Biochemist: The target is a carrier domain-containing protein from Pseudonocardiaceae, and the binder is an antibody Fv, numbered sequentially along each chain.

Target: MGGSEVTVFHGQELDKAIEDILVRSAGLPADVVGTGTGETTLEELGLDSLACMELQAVLKDRYGVRIPEESLEMSIPQIAAYVNKALEETN

Starting design: VH: QVQLQESGPGLVKPSQTLSLTCTVSGGSIRSSGYTWSWIRQPPGKGLEWIGVIYLTGITSYSPSLKSRVSISWDTSKNQFSLKLSSVTPADTAVYYCARGGLGSKSLREAYWGQGTMVTVSS VL: QSALTQPPSVSGTPGQSVTISCAGANNDIIIGNSVSWYQQLPGTAPKLMIYKVSNRASGIPDRFSGSKSGNTASLTISGLQAEDEADYYCASKVGDRIYVFGTGTKLTVL

Backbone model:
């Protein structure tokens, strides 16, 4: 990443990016987005291990961040916090 | 406070379909982030997980029951339901509905109904 | 059939500690941090005691603790009291969207 900047997200910006990835790439219905609580896990949304692997691949490709293999047990805000912390540590 | 109550016939004849309904009060079944489960317990025996319905409407069932079971919901009535087809006396059990029933993240608890006894007999 | 294996019974005297095991069979692997424990008093619905391996549900005394090592989870009850006499069940995820209960353990307080 020669002249490329490392991005650290603020507020709910990364939460929304993760939601979009799940809708576009991992089978989350768009009409369910934003109806959950901050504690709702990917598993509680009904997502499976394949959906989790799709999310992992996109996050690795876009941000260079490897999220935990247990991400089905995490909520979107928890995943976003993990990614944001990992981005801060590479700066 | 969320409460769950099972309802349905207490006696079902062999080969018929067992139908049970769980009515949720004190909270909306449409509340995001909850899963809704059915569990049963034959008299004097252990708990058996039957299946679950997720926020998305996706269902998952115990492999041993999958061919005979369906779970559905009616969010306008704040209810979710169990159908178990082709019943035999081995399906005699107390049937429970539950919110959560699959384990929860750190701030959530499972809520169980009181249970309803269903006897399968001629 | 597919169930997590628990001892059929355990016993102890007031003040002792007891441990109830919950082990996956050959084709039932405890996945992630999904283990929960339920207490069932006679004639009542099960009550959640422990979730996500080691977290106590609301109102559960700290003498109840949970742990997991490999494919075996454990519930430990310290400072055993007469009111702890009950049936105890573990439950865990064992596949994508597949959950099972343990076989159950009767705890007797002598």
């Amino acid at each position: 990443m020669g002249g490329s900047e490392v991005t650290v997200f603020h507020g709910q910006e990364l939460d929304k990016a993760i939601e979009d990835i799940l809708v576009r790439s991992a089978g989350l219905p768009a009409d369910v987005v934003g109806t959950g609580t901050g504690e709702t896990t990917l598993e509680e949304l009904g997502l499976d291990s394949l959906a989790c692997m799709e999310l992992q691949a996109v996050l690795k490709d876009r941000y260079g961040v490897r999220i935990p293999e247990e991400s089905l047990e995490m909520s979107i805000p928890q995943i976003a916090a993990y990614v944001n912390k990992a981005l801060e540590e590479t700066n | 406070q969320v409460q769950l109550q099972e309802s349905g016939p207490g006696l079902v004849k062999p080969s018929q379909t067992l139908s049970l309904t769980c009515t949720v009060s004190g909270g909306s079944i449409r509340s995001s982030g909850y899963t809704w489960s059915w569990i049963r317990q034959p008299p004097g025996k252990g708990l058996e997980w039957i299946g679950v319905i997720y926020l998305t409407g996706i269902t998952s069932y115990s492999p041993s029951l999958k061919s005979r079971v369906s779970i559905s919901w009616d969010t306008s009535k704040n209810q979710f339901s169990l159908k178990l087809s082709s019943v035999t006396p081995a399906d005699t059990a107390v049937y429970y509905c539950a919110r959560g029933g699959l384990g929860s993240k750190s701030l959530r608890e499972a809520y169980w109904g009181q249970g309803t006894m269903v006897t399968v007999s001629s | 059939q597919s169930a997590l294996t628990q001892p059929p019974s355990v016993s102890g005297t007031p003040g002792q500690s007891v441990t109830i095991s919950c082990a996956g069979a050959n084709n039932d692997i405890i996945i992630g941090n999904s283990v929960s424990w339920y207490q069932q008093l006679p004639g009542t619905a099960p009550k959640l005691m422990i979730y996500k391996v080691s977290n106590r549900a609301s109102g559960i005394p700290d003498r109840f603790s949970g742990s997991k090592s490999g494919n075996t989870a454990s519930l430990t009850i310290s400072g055993l009291q007469a009111e702890d006499e009950a049936d105890y069940y573990c439950a865990s995820k064992v596949g994508d969207r597949i959950y099972v209960f343990g076989t159950g353990t009767k705890l007797t307080v002598l």

How does the antibody sit?

Structural biologist: All the structures and binding outcomes here are model outputs, not measurements. The antibody covers an acidic stretch of loops and helices. In CDR-H2, heavy-chain Y54, L55, T56 and I58 lie against target P29, V32 and E44 to G46. Heavy-chain S32 meets target G36, and heavy-chain K105 touches E39. In CDR-L3, light-chain K93 and Y99 bond to target E43, while D96 and R97 engage G46, D48 and S49.

Biochemist: Does heavy-chain S32T/K105Y/L107N with light-chain D96H tend to improve or spoil binding?

Structural biologist: It tends to spoil it badly, by prediction. The variant cannot be placed reliably, so there are no new contacts to read. Heavy-chain S32 had hydrogen-bonded to the target G36 backbone, and light-chain D96 to target S49. Branched threonine or a histidine ring might disturb those bonds, but the swaps cannot be separated.

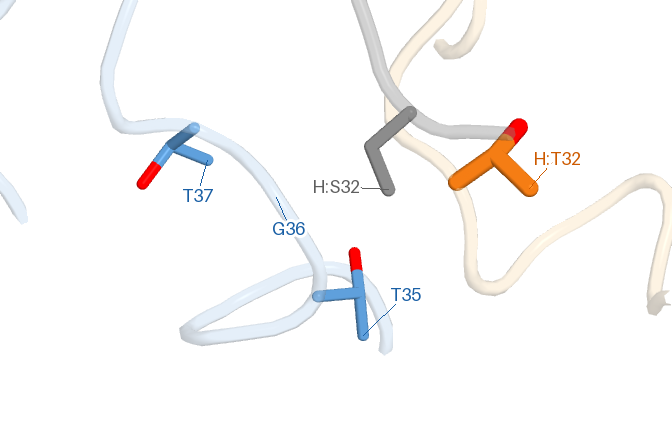
Heavy-chain S32T near target T35, G36 and T37, with the old side chain gray, the new one orange and target residues blue. In every panel, a dashed line is a polar contact in that particular model; the description keeps to bonds found in a majority of the models.

Biochemist: Is light-chain K93L/R97N expected to enhance or reduce affinity?

Structural biologist: It is expected to reduce it sharply, and the model finds no convincing placement. In CDR-L3, K93 had a salt bridge to target E43, while R97 bonded to the G46 backbone and lay against D48. Removing two positive charges opposite an acidic surface is a plausible cause.

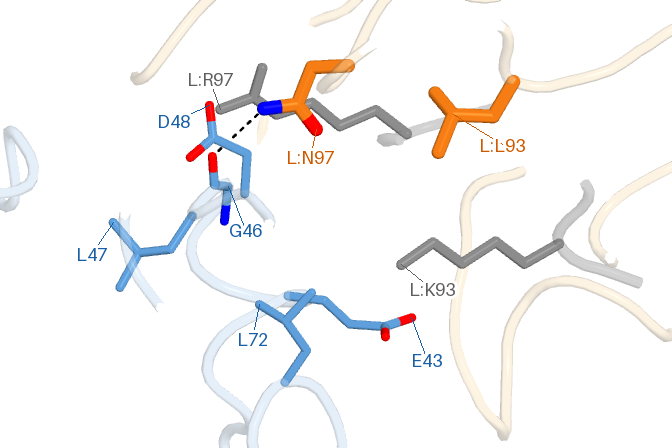
Light-chain K93L/R97N with target E43, G46, D48 and neighbors.

Biochemist: Gain, loss or no change from heavy-chain S32K/Y54M with light-chain G32I/Y99H?

Structural biologist: A large predicted loss, with the docking left uncertain. Heavy-chain Y54 had rested on target E44 and G46, and methionine lacks its flat ring. The swaps also alter the side chains bonding to target G36 and E43, and add bulk at a CDR-L1 glycine. Any of these could matter.

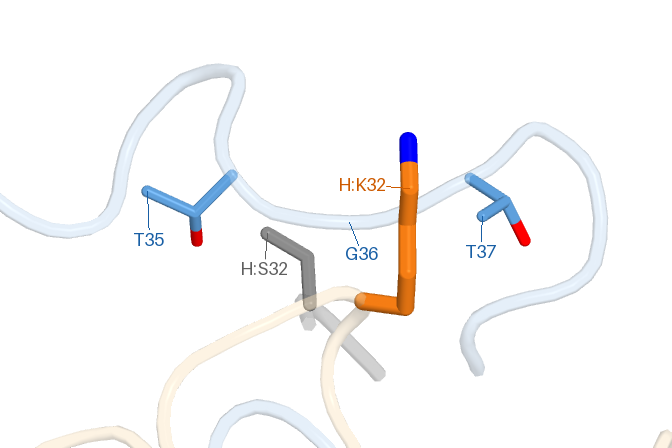
Heavy-chain S32K beside target T35, G36 and T37.

Biochemist: Does heavy-chain Y54K/T56K with light-chain N33Y/R97E leave binding unchanged?

Structural biologist: No, predicted binding goes far down, and no dependable pose emerges. Lysines might seem suited to an acidic target, but heavy-chain T56 had nestled against nonpolar target P29, V32 and L45. Light-chain R97E also puts a negative charge where arginine had met target D48, so repulsion may contribute.

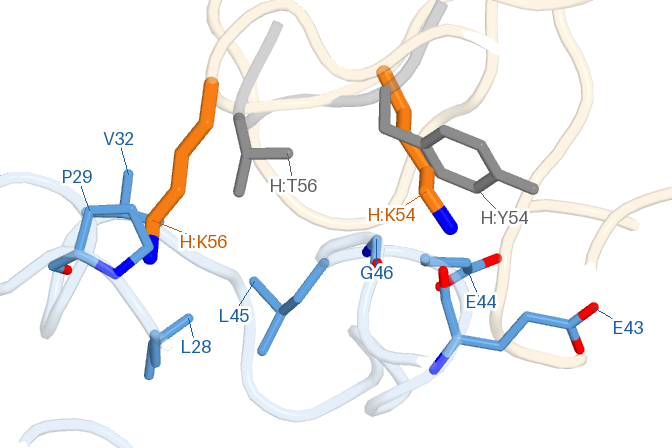
Heavy-chain Y54K/T56K near target P29, V32 and E43 to G46, with the variant laid onto the earlier design's pose.

Biochemist: What is your best estimate for heavy-chain K105G with light-chain K93R: does it strengthen, weaken or preserve binding?

Structural biologist: It strengthens it, by this estimate, and both swaps enter the running best. Heavy-chain G105 gives up the lysine's contact with target E39. Light-chain R93 still touches target E43, though without the salt bridge. Those changes don't explain a gain; perhaps glycine lets CDR-H3 settle more comfortably.

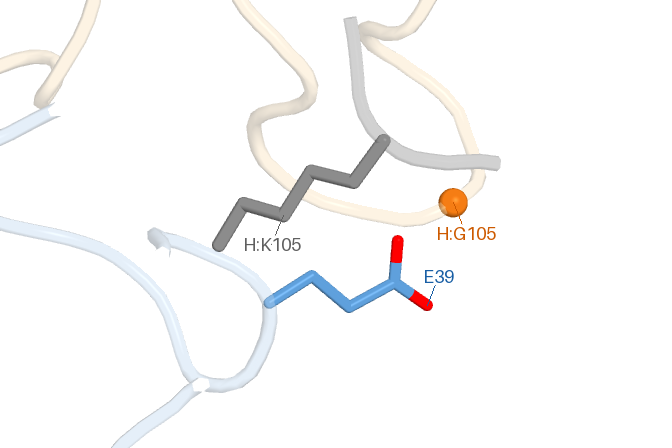
Heavy-chain K105G near target E39, with the old binder laid onto the new pose.

Biochemist: Classify the effect of heavy-chain Y54A with light-chain R97H: increased, decreased or unchanged binding?

Structural biologist: Greatly decreased in the prediction, with no trustworthy arrangement of the complex. In the running best, heavy-chain Y54 hydrogen-bonds to target E43 and spans E43 to G46, while light-chain R97 forms a salt bridge with D48. Alanine cannot cover that surface, and histidine is shorter than arginine and mostly neutral, so both anchors probably suffer.

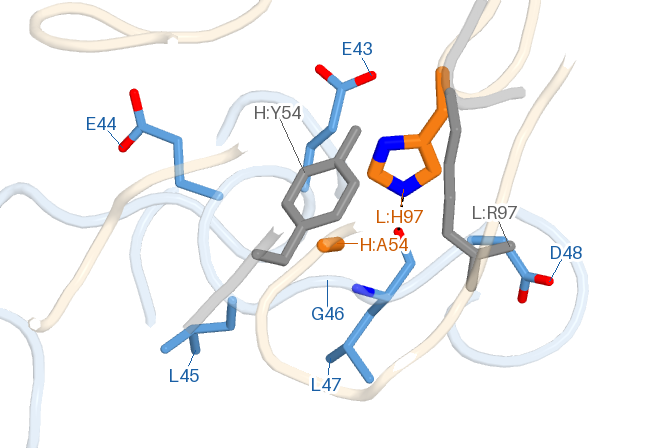
Heavy-chain Y54A and light-chain R97H with target E43 to D48.

Biochemist: Would heavy-chain L55I/S60G/L107E with light-chain I30K improve or spoil binding?

Structural biologist: The model has it improving, and this becomes the running best. Heavy-chain residue 55 shifts from target T35 to L45, a suitable nonpolar partner for isoleucine. The heavy-chain S106 backbone gains a hydrogen bond to target E44, though Y54 stops resting on E43. Heavy-chain G60 and light-chain K30 make no lasting contact, and heavy-chain E107 sits near the like charge of target E44. No single swap can take the credit.

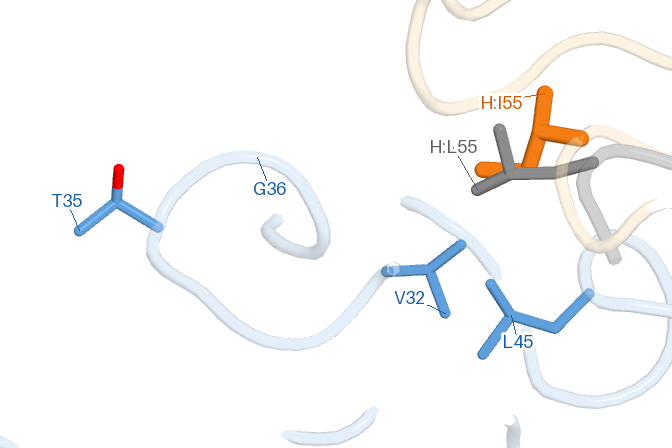
Heavy-chain L55I among target V32, T35, G36 and L45.

Biochemist: Is heavy-chain T35S with light-chain Y99F expected to be affinity-enhancing or affinity-reducing?

Structural biologist: Expected to be enhancing, so both carry forward. Heavy-chain S35 drops the threonine's contact with target E44, and light-chain F99, lacking a hydroxyl, only grazes E43. Heavy-chain Y54 now hydrogen-bonds to and rests on E43, and I55 adds target T35, while Y54 and T56 leave L45. Trimming these side chains may give Y54 better access to the glutamate.

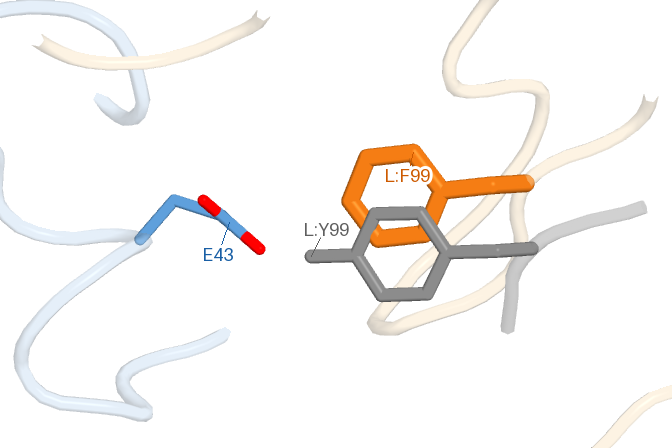
Light-chain Y99F beside target E43.

Biochemist: Gain, loss or no change from heavy-chain G33Q/I55Y with light-chain R93K/R97W?

Structural biologist: A steep computed loss. Light-chain W97 still lies on target D48 but loses arginine's salt bridge and its bond to G46. Light-chain K93 pairs with target E43, whereas R93 had come to pair with E73. Heavy-chain Y55 trades target T35 and L45 for T40, and Y54 loses E43. A new hydrogen bond from heavy-chain Q33 to target T37 apparently cannot compensate.

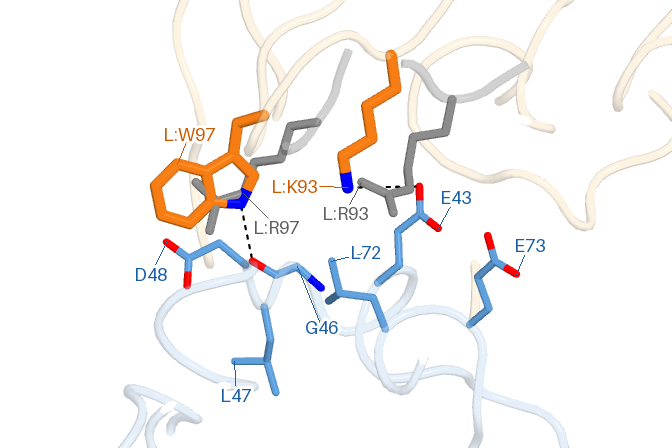
Light-chain R93K/R97W with target E43, G46, D48, E73 and neighbors.

Biochemist: Does heavy-chain Y54R with light-chain D96E leave binding unchanged?

Structural biologist: No, modelled binding falls a long way, and the pose becomes doubtful. Arginine could in principle pair with target E43 or E44, but may not replace the ring's fit against them. Light-chain D96E keeps the charge yet adds a carbon, which could misalign the hydrogen bonds to target S49.

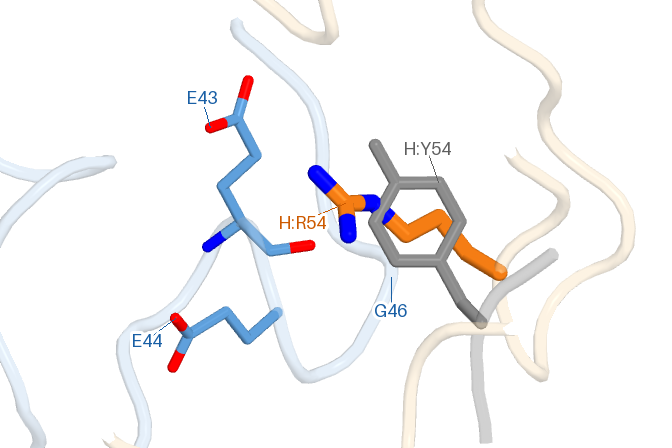
Heavy-chain Y54R with target E43, E44 and G46.

Biochemist: By your estimate, does heavy-chain S31D/G33T/G105L with light-chain F99Y strengthen, weaken or preserve binding?

Structural biologist: It weakens it greatly, by this estimate, leaving no credible docking. Heavy-chain S31 had a backbone-to-backbone hydrogen bond with target G36. Heavy-chain G33 and G105 both skimmed the target near E44, so larger residues may crowd that approach. Light-chain Y99 was present in earlier well-placed designs, making it an unlikely sole cause.

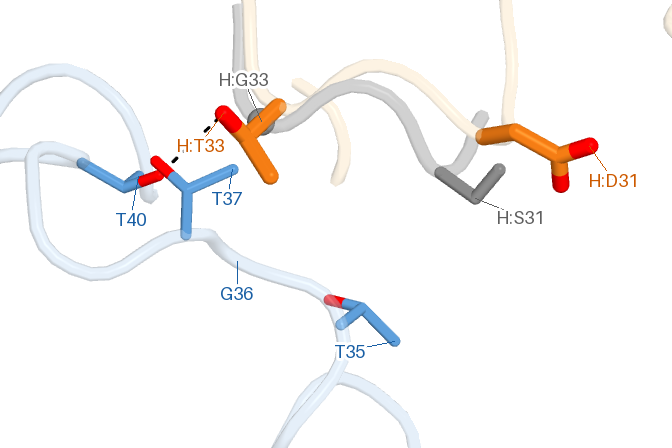
Heavy-chain S31D/G33T near target T35, G36, T37 and T40.

Biochemist: How would you classify binding after heavy-chain Y54H/I55K/S104R with light-chain D96N?

Structural biologist: Markedly decreased, the model says, and it cannot settle on a placement. Heavy-chain H54 has less reach than tyrosine toward target E43, and K55 brings charge where isoleucine met L45. Light-chain N96 removes a like charge beside target D48, but may bond differently to S49. Any relief is hidden among the other swaps.

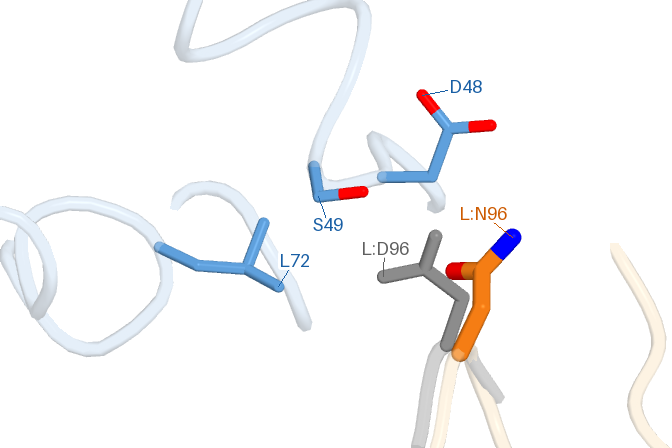
Light-chain D96N near target D48, S49 and L72, with the variant laid onto the earlier design's pose.

Biochemist: Does light-chain S34N/D96K tend to improve or spoil binding?

Structural biologist: It tends to spoil it severely in the prediction, with no reliable structure for the complex. Lysine opposite target D48 looks attractive, but D96 had hydrogen-bonded to both the backbone and side chain of S49. Since light-chain S34 only brushed target E73, I suspect those bonds matter more than the charge mismatch, though that remains an inference.

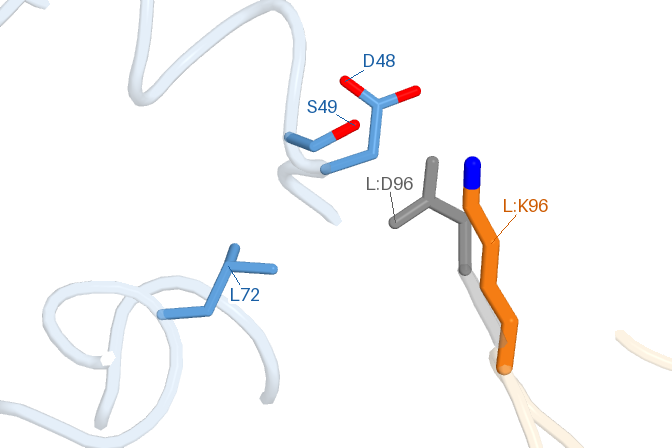
Light-chain D96K with target D48, S49 and L72.

Biochemist: Should we expect heavy-chain G105K/S106G with light-chain D28I/R93K to enhance or reduce affinity?

Structural biologist: Expect a large reduction, and the pose shifts. The restored lysines form salt bridges, heavy-chain K105 with target E39 and light-chain K93 with E43. But heavy-chain G106 loses the serine's hold on target E44 and E39, R108 loses its bridge to E39, and I55 and T56 leave T35 and P29. New charge pairs seem a poor trade for that network.

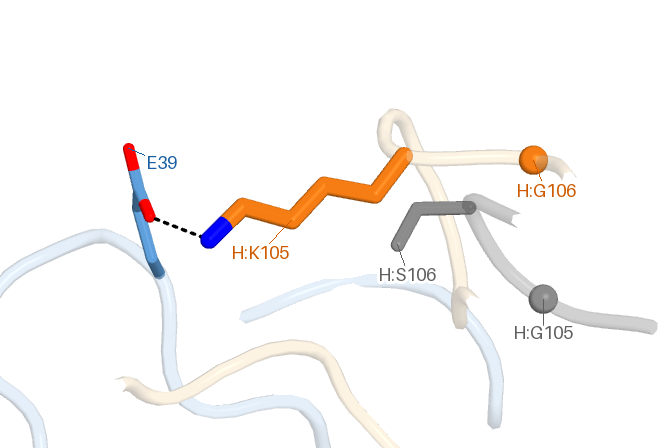
Heavy-chain G105K/S106G near target E39, with the old binder laid onto the new pose.

Biochemist: Gain, loss or no change from heavy-chain Y54F with light-chain N33L?

Structural biologist: A large predicted loss. Heavy-chain F54 still rests on target E43 and E44, but loses the hydrogen bond to E43 and the contact with G46. Heavy-chain I55 and S106 also slip off target T35 and E39. Light-chain L33 gains contact with target E70 and E73, including a backbone hydrogen bond. The tyrosine hydroxyl probably matters, although leucine between acidic residues could also be costly.

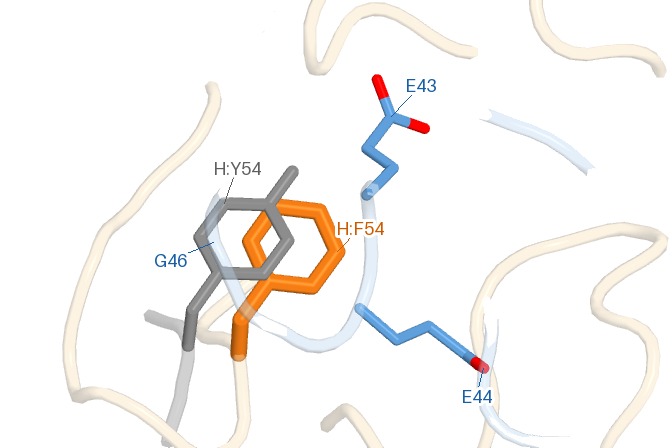
Heavy-chain Y54F with target E43, E44 and G46.

Biochemist: Does heavy-chain R30I/G33I with light-chain D96E/R97T leave binding unchanged?

Structural biologist: No, computed binding drops steeply, and the antibody's position is unresolved. Light-chain T97 is too short and uncharged to copy arginine's grip on target G46 and D48, and E96 again lengthens the partner of S49. In CDR-H1, isoleucine may crowd the space where G33 skirted target T35 and G36.

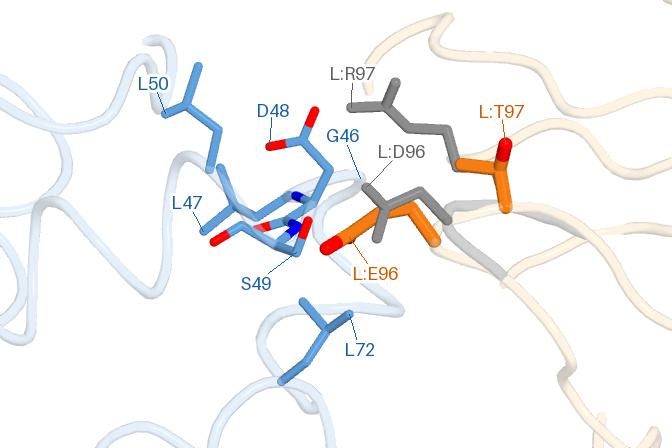
Light-chain D96E/R97T near target G46 to L50 and L72, with the variant laid onto the earlier design's pose.

Biochemist: Which design comes out best overall?

Structural biologist: The one carrying heavy-chain T35S/L55I/S60G/K105G/L107E and light-chain I30K/K93R/Y99F. It is predicted to bind far better than the start, with a confidently modelled interface.

Final design: VH: QVQLQESGPGLVKPSQTLSLTCTVSGGSIRSSGYSWSWIRQPPGKGLEWIGVIYITGITGYSPSLKSRVSISWDTSKNQFSLKLSSVTPADTAVYYCARGGLGSGSEREAYWGQGTMVTVSS VL: QSALTQPPSVSGTPGQSVTISCAGANNDIKIGNSVSWYQQLPGTAPKLMIYKVSNRASGIPDRFSGSKSGNTASLTISGLQAEDEADYYCASRVGDRIFVFGTGTKLTVL

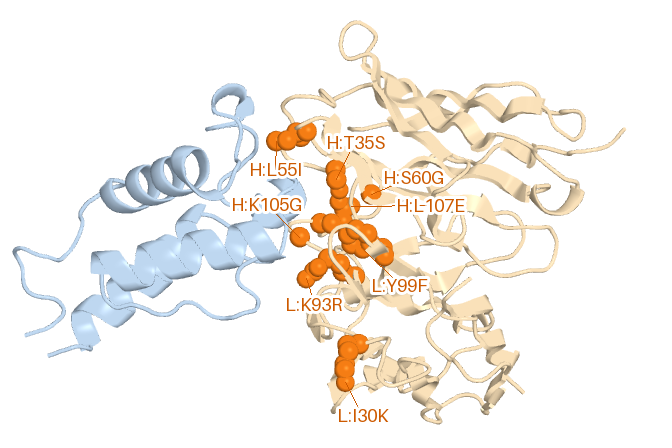
The whole final complex, with the target pale blue, the binder pale orange and side chains that differ from the start as orange spheres.

Biochemist: What does this target want from a binder?

Structural biologist: The predictions favor tyrosine at heavy-chain 54, with its ring on target E43, E44 and G46 and its hydroxyl available to E43. Beside it, compact heavy-chain I55 and T56 cover target T35, L45, P29 and V32. The heavy-chain S31 backbone meets target G36, and the small hydroxyl-bearing S106 bonds to E44. Arginines answer the acids: heavy-chain R108 for target E39, light-chain R93 for E73 and light-chain R97 for D48. Short light-chain D96 holds target S49 despite the neighboring like charge.

They disfavor replacing heavy-chain Y54 or light-chain D96 or R97, enlarging heavy-chain G33 or G105, and adding positive charge merely because the target is acidic. Every variant combines several swaps, so these are recurring patterns rather than isolated effects.